Student: The target is a bacterial putative pterin-4-alpha-carbinolamine dehydratase: MSNLSDKKCIPCHDKSIRPLSSDKVSELLTEVRGWSIVPGGQKIEKQWIVKDFVTAVKFLNEITDVAEEEGHHPDILIENFNHVKVMFYTHNVGGLTENDFIMAAKVDKLFLWNR

The starting antibody Fv is: VH: EVQLQESGPSLVKPSQTLSLTCSVTGDSTSSIAFSWIRKFPGNKLEYMGYILYSGSTNYHPSLKSRISITRDTSKNQHYLQLSSVTTEDTATYYCANFRGVYWGEGTLVTVSA VL: DIVLTQSPATLSVTPGDSVSLSCRASQSISFFLHWYQQKSHESPRLLIKYADILESGIPSRFSGSGSGTDFTLSINSVETEDFGMYFCQQKSSSPRTFGGGTKLEIK

Tutor: All structures and shifts in binding here are computed predictions, unconfirmed by experiment.

Student: Numbering each chain sequentially, with binder residues marked VH or VL, what does VH p.Ser30Pro + VH p.Ser31Val + VL p.Phe31Asn do?

Tutor: VH Ser30 grazes target Glu70, VH Ser31 has no stable partner, and VL Phe31 rests against target Val54, Val57 and Lys58. The variant ranks far lower, with no reliable binding pose. Losing a ring over hydrophobic valines may be responsible, though the VH mutations could contribute.

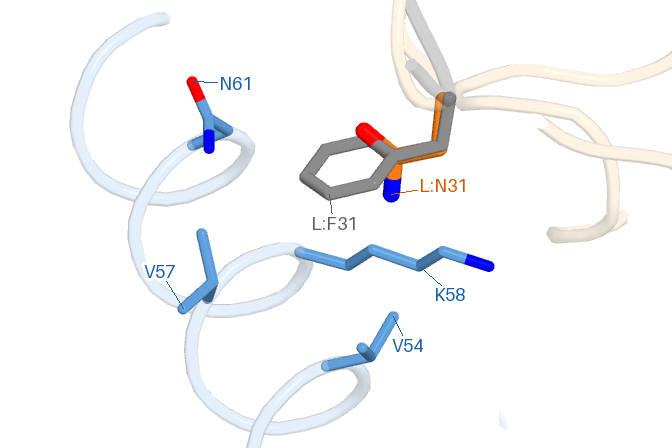
VL p.Phe31Asn, overlaid on the parent pose near target Val54, Val57 and Lys58, with the old side chain gray, the new orange and target residues blue. Only one of the repeated predictions is pictured each time, with dashes for its possible hydrogen bonds; the description keeps to bonds found in a majority of the models.

Student: What about VL p.Phe31Tyr + VL p.Lys49Leu + VL p.Tyr50Thr?

Tutor: VL Phe31 covers those valines, and framework VL Lys49 forms a salt bridge with target Glu62. VL Tyr50 lies against target Lys58, Asn61 and Glu62 and hydrogen-bonds to Asp65. This is predicted to be strongly deleterious. No convincing complex emerges, perhaps because a charge pair and a broad ring disappear together.

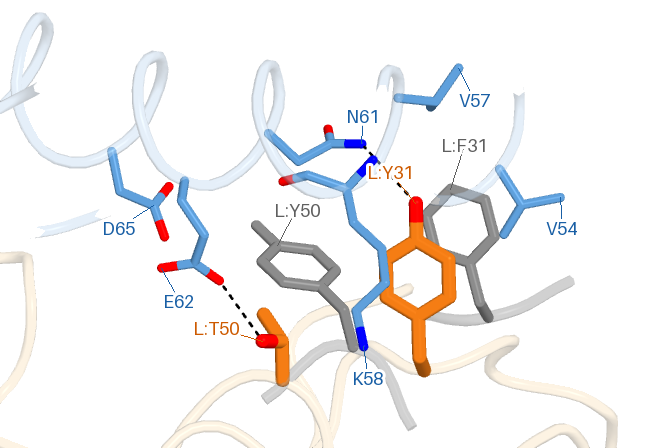
VL p.Phe31Tyr + VL p.Tyr50Thr beside target Val57, Lys58, Glu62 and Asp65.

Student: And VL p.Tyr50Lys alone?

Tutor: Replacing that same ring on the target helix ranks far lower, leaving the pose uncertain. Lysine could in principle pair with the nearby acids, so charge seems a poor substitute for a flat surface here.

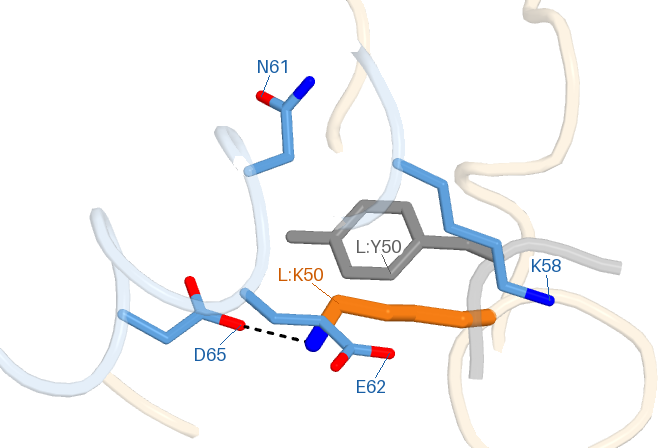
VL p.Tyr50Lys beside target Lys58, Asn61, Glu62 and Asp65.

Student: How does VH p.Thr29Pro + VH p.Ile32Ser + VH p.Phe98Tyr fare?

Tutor: VH Thr29 and VH Ile32 brush target Glu70 and Glu69, respectively. In CDR-H3, VH Phe98 contacts target Glu68 and Glu69, with a backbone hydrogen bond to the latter. The variant ranks higher and becomes the parent sequence. VH Tyr98 keeps that bond, while VH Pro29 and VH Ser32 make only glancing contacts. VH Ala33 now meets target Glu69, and VL Tyr50 gains a backbone hydrogen bond to target Lys58. The interface may settle more snugly, but no single mutation can be credited.

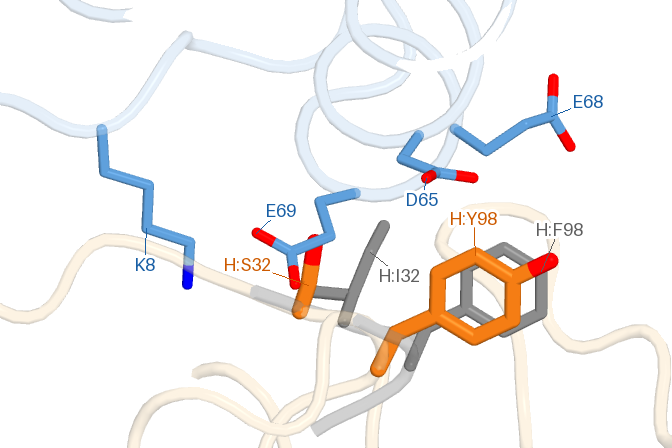
VH p.Phe98Tyr + VH p.Ile32Ser near target Lys8, Glu68 and Glu69.

Student: What happens with VH p.Arg99Ser + VL p.Phe31Leu + VL p.Tyr50Ser?

Tutor: VH Arg99 lies along target Asp65 and Val66 and salt-bridges Glu69, while both VL rings contact the helix around target Lys58. The combination is predicted to be strongly deleterious. It has no dependable pose, plausibly because smaller side chains surrender both packing and charge pairing.

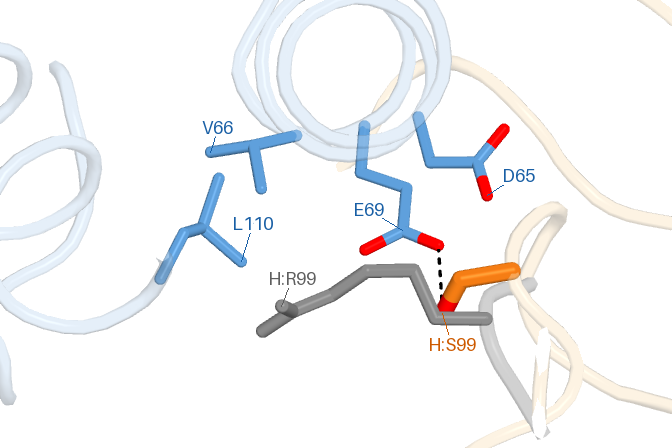
VH p.Arg99Ser beside target Asp65, Val66 and Glu69.

Student: And VH p.Ser28Lys + VH p.Tyr53Asn + VL p.Ser56Phe?

Tutor: VH Ser28 skims target Asp6 and Lys7, VH Tyr53 contacts target Glu68, Gly71 and His73, and VL Ser56 meets target Trp113. This set is predicted to be beneficial and is carried forward. VH Lys28 has no lasting contact, and VH Asn53 sits against target Glu70 and Gly71. VL Phe56 reaches target Lys109 and Trp113, and VL Glu55 gains a backbone hydrogen bond to that tryptophan. Added aromatic packing is one possible contributor.

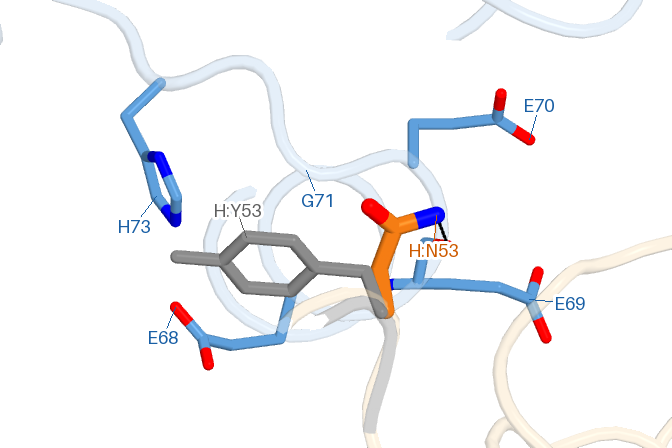
VH p.Tyr53Asn beside target Glu68, Glu70, Gly71 and His73.

Student: What of VH p.Ser31His + VH p.Ala33Asp + VL p.Phe56Leu?

Tutor: Both VH residues touch target Glu69, and VL Phe56 covers target Lys109 and Trp113. The variant ranks far lower. VH His31 only grazes target Lys8, VL Leu56 retains just target Trp113, and VH Tyr98 loses its backbone bond, although VH Asn53 gains a hydrogen bond. VH Asp33 lands near target Glu69 and Glu70, making charge repulsion a likely factor.

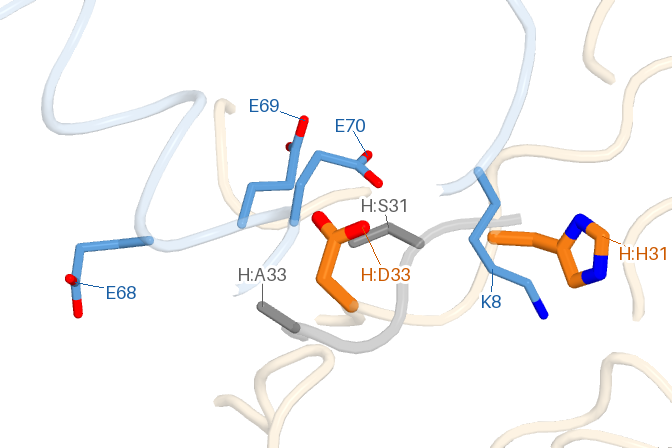
VH p.Ala33Asp + VH p.Ser31His near target Lys8, Glu69 and Glu70.

Student: How about VH p.Ser31Asn + VH p.Tyr98Leu + VL p.Leu54Val?

Tutor: The two VH residues contact target Glu69, and VL Leu54 contacts target Asn114. This is predicted to be deleterious. VL Val54 gains backbone bonds to target Trp113 and Asn114, and VH Leu98 keeps its own to Glu69. However, VH positions 31, 33 and 98 all lose packing against that glutamate, which may outweigh the gains.

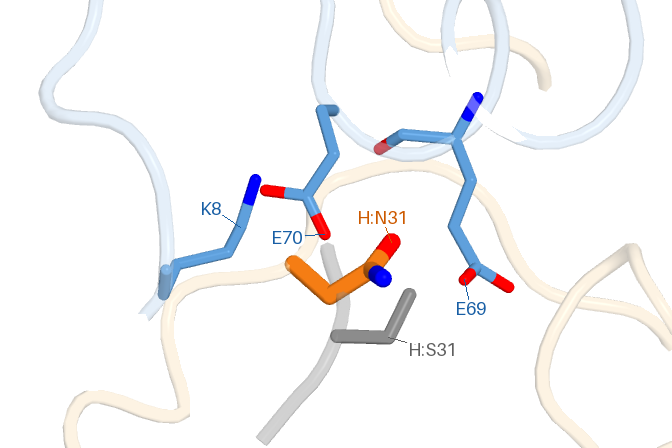
VH p.Ser31Asn near target Lys8, Glu69 and Glu70.

Student: And VH p.Pro29Lys + VH p.Ala33Tyr + VL p.Tyr50Glu?

Tutor: VH Pro29 brushes target Lys8, VH Ala33 adjoins target Glu69, and VL Tyr50 spans target Lys58 to Asp65. The variant ranks far lower and cannot be placed reliably. Glutamate may be repelled by target Glu62 and Asp65, and tyrosine may overfill the alanine's space.

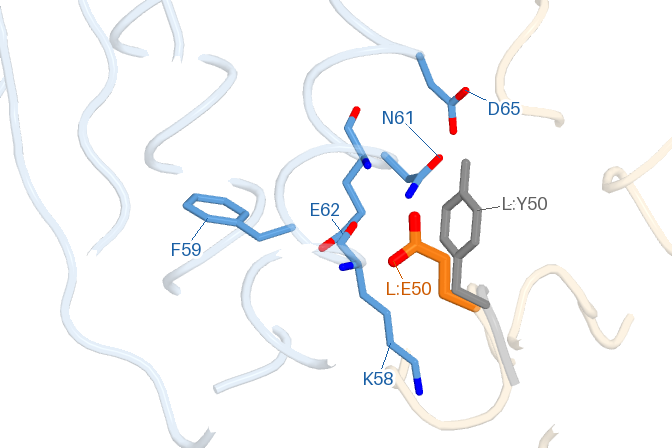
VL p.Tyr50Glu, overlaid on the parent pose near target Lys58, Glu62 and Asp65.

Student: What does VH p.Asn53Tyr + VL p.Phe56Ser + VL p.Lys91Arg do?

Tutor: VH Asn53 meets target Glu70 and Gly71, VL Phe56 meets target Lys109 and Trp113, and VL Lys91 salt-bridges target Asp65. The variant ranks lower. VH Tyr53 recovers its original contacts, but neither new VL residue holds the target. Arginine keeps the charge yet loses the bridge, so its shape may fit poorly, though the two reversions cloud the cause.

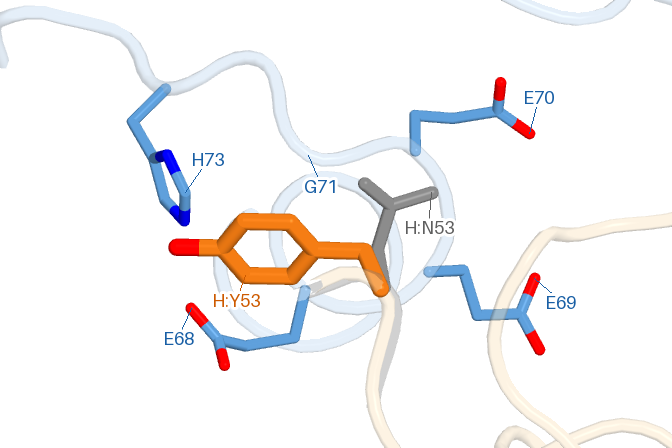
VH p.Asn53Tyr beside target Glu68, Glu70, Gly71 and His73.

Student: What about VL p.Phe32Val + VL p.Asp52His + VL p.Leu54Ser?

Tutor: VL Phe32 leans on target Asn61, VL Asp52 pairs with target Lys58, and VL Leu54 touches target Asn114. These mutations are predicted to be strongly deleterious together. The pose is unresolved, possibly because a salt bridge goes along with nonpolar packing.

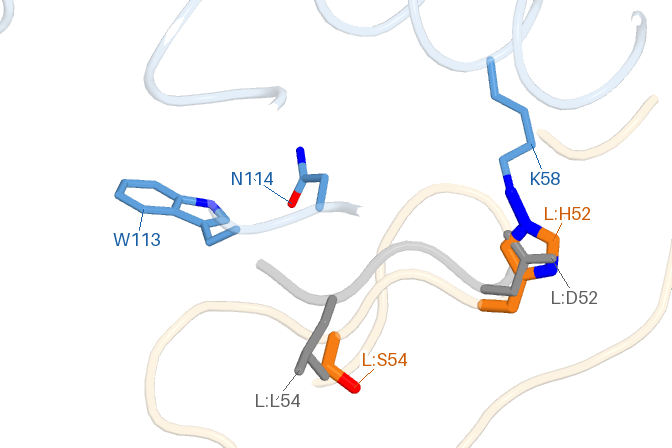
VL p.Asp52His + VL p.Leu54Ser near target Lys58, Trp113 and Asn114.

Student: And VH p.Lys28Ser by itself?

Tutor: VH Lys28 has no regular partner on the target. Reverting it is predicted to be neutral, and the parent sequence keeps lysine. The serine contacts target Lys8 without evident benefit, suggesting this position added little to the earlier gain.

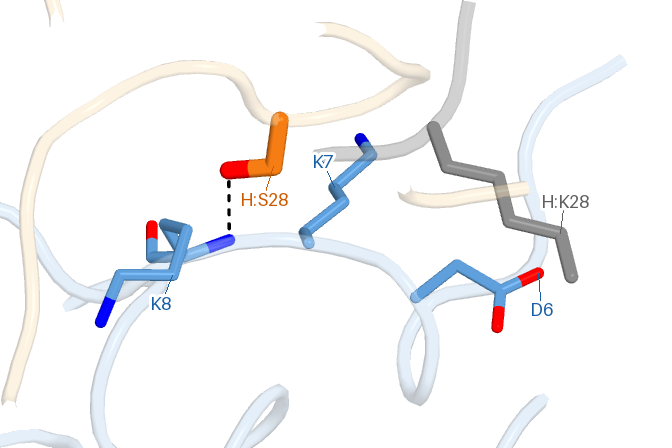
VH p.Lys28Ser near target Asp6, Lys7 and Lys8, with the parent overlaid on the variant's pose.

Student: How does VH p.Ser31Ile + VH p.Asn58Tyr + VL p.Tyr50Phe fare?

Tutor: VH Ser31 touches target Glu69, VH Asn58 makes no persistent contact, and VL Tyr50 lies on the helix, hydrogen-bonded to target Asp65. The variant ranks higher and becomes the parent sequence. VL Phe50 loses that bond but keeps its packing and backbone bond, suggesting the ring matters more than the hydroxyl. VH Ile31 skims target Lys8, and VH Tyr58 remains unengaged. VH Ser30 and VH Ser32 gain hydrogen bonds to target Asp6 and Glu70, respectively, perhaps offsetting those that VH Asn97 and VH Tyr98 lose to target Glu69.

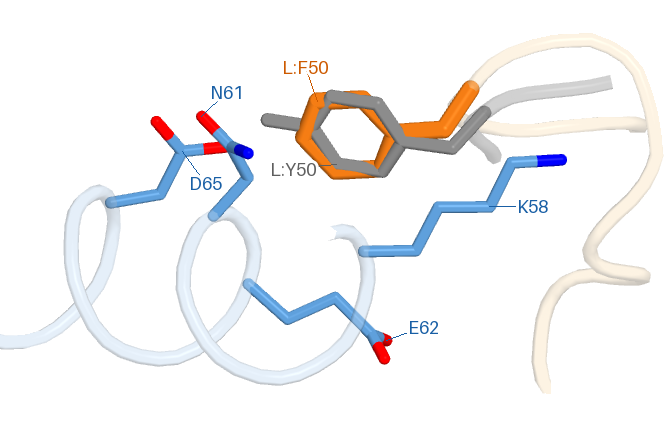
VL p.Tyr50Phe beside target Lys58, Asn61, Glu62 and Asp65.

Student: What of VH p.Asn97Gln?

Tutor: VH Asn97 now hardly reaches target Glu69. The mutation is predicted to be beneficial and is kept. Glutamine hydrogen-bonds to that glutamate, probably because an extra methylene brings its amide within range.

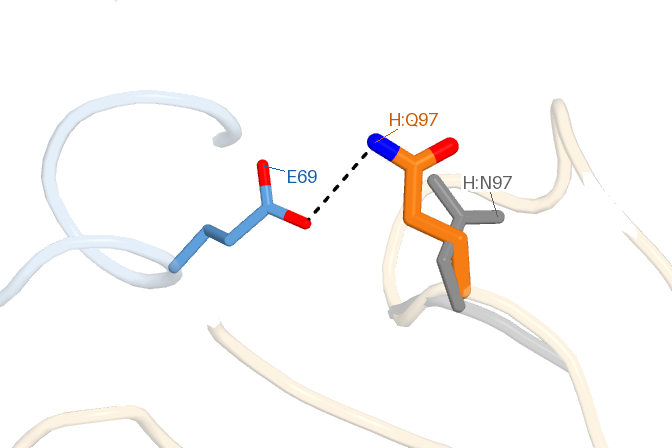
VH p.Asn97Gln beside target Glu69.

Student: And VH p.Arg99Trp + VL p.Ile53Phe + VL p.Leu54Arg?

Tutor: VH Arg99 bridges to target Glu69, VL Ile53 nestles among target Lys58, Glu62 and Asn114, and VL Leu54 grazes target Trp113 and Asn114. The variant ranks far lower, without a trustworthy pose. The lost charge pair and added bulk are both plausible causes.

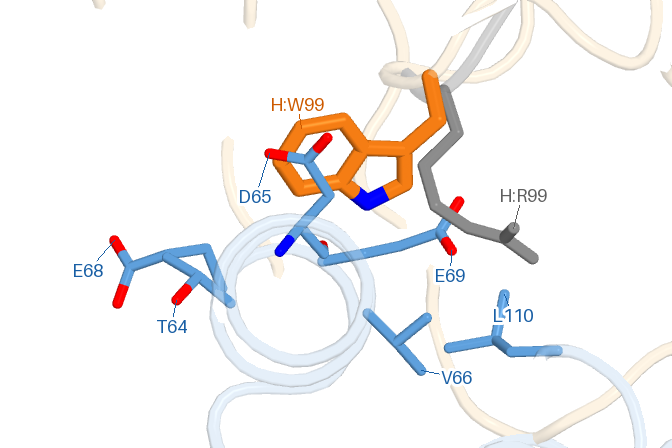
VH p.Arg99Trp, overlaid on the parent pose near target Asp65, Val66 and Glu69.

Student: What does VL p.Phe56Tyr do?

Tutor: VL Phe56 rests on target Trp113. Adding the hydroxyl is predicted to be neutral, so phenylalanine stays. Tyrosine makes no consistent contact, which suggests this packing is dispensable in the current parent sequence.

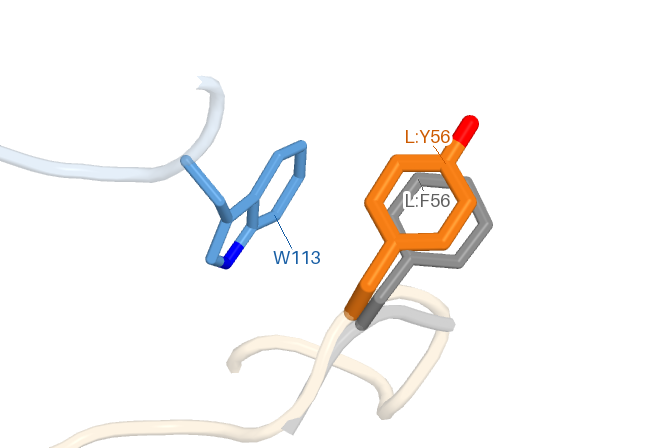
VL p.Phe56Tyr beside target Trp113.

Student: Which design ranks highest overall?

Tutor: The one carrying VH p.Ser28Lys + p.Thr29Pro + p.Ser31Ile + p.Ile32Ser + p.Tyr53Asn + p.Asn58Tyr + p.Asn97Gln + p.Phe98Tyr and VL p.Tyr50Phe + p.Ser56Phe. It ranks far higher than the start, with a confidently predicted interface: VH: EVQLQESGPSLVKPSQTLSLTCSVTGDKPSISAFSWIRKFPGNKLEYMGYILNSGSTYYHPSLKSRISITRDTSKNQHYLQLSSVTTEDTATYYCAQYRGVYWGEGTLVTVSA VL: DIVLTQSPATLSVTPGDSVSLSCRASQSISFFLHWYQQKSHESPRLLIKFADILEFGIPSRFSGSGSGTDFTLSINSVETEDFGMYFCQQKSSSPRTFGGGTKLEIK

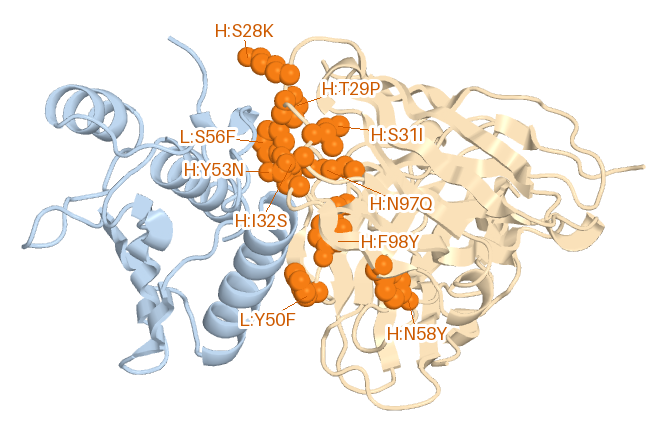
The final complex, with the target pale blue, the binder pale orange and side chains differing from the start as orange spheres.

Student: So what does this target want from a binder?

Tutor: The predictions favor positive charges and hydrogen-bond donors facing its acids: VH Arg99 and VH Gln97 at target Glu69, VL Lys91 at target Asp65, and VL Lys49 at target Glu62. Of these, only the glutamine's benefit is isolated. Small polar VH Ser30, VH Ser32 and VH Asn53 add bonds around target Asp6 and Glu70.

Along the helix from target Val57 to Glu62, they favor aromatic rings, most clearly at VL position 50 and probably at VL 31 and 32, with hydrophobic VL Ile53 alongside and acidic VL Asp52 opposite target Lys58. They argue against small or charged residues at VL 50 and, from combined mutations only, against breaking the salt bridges or placing an acidic or bulky side chain at VH 33.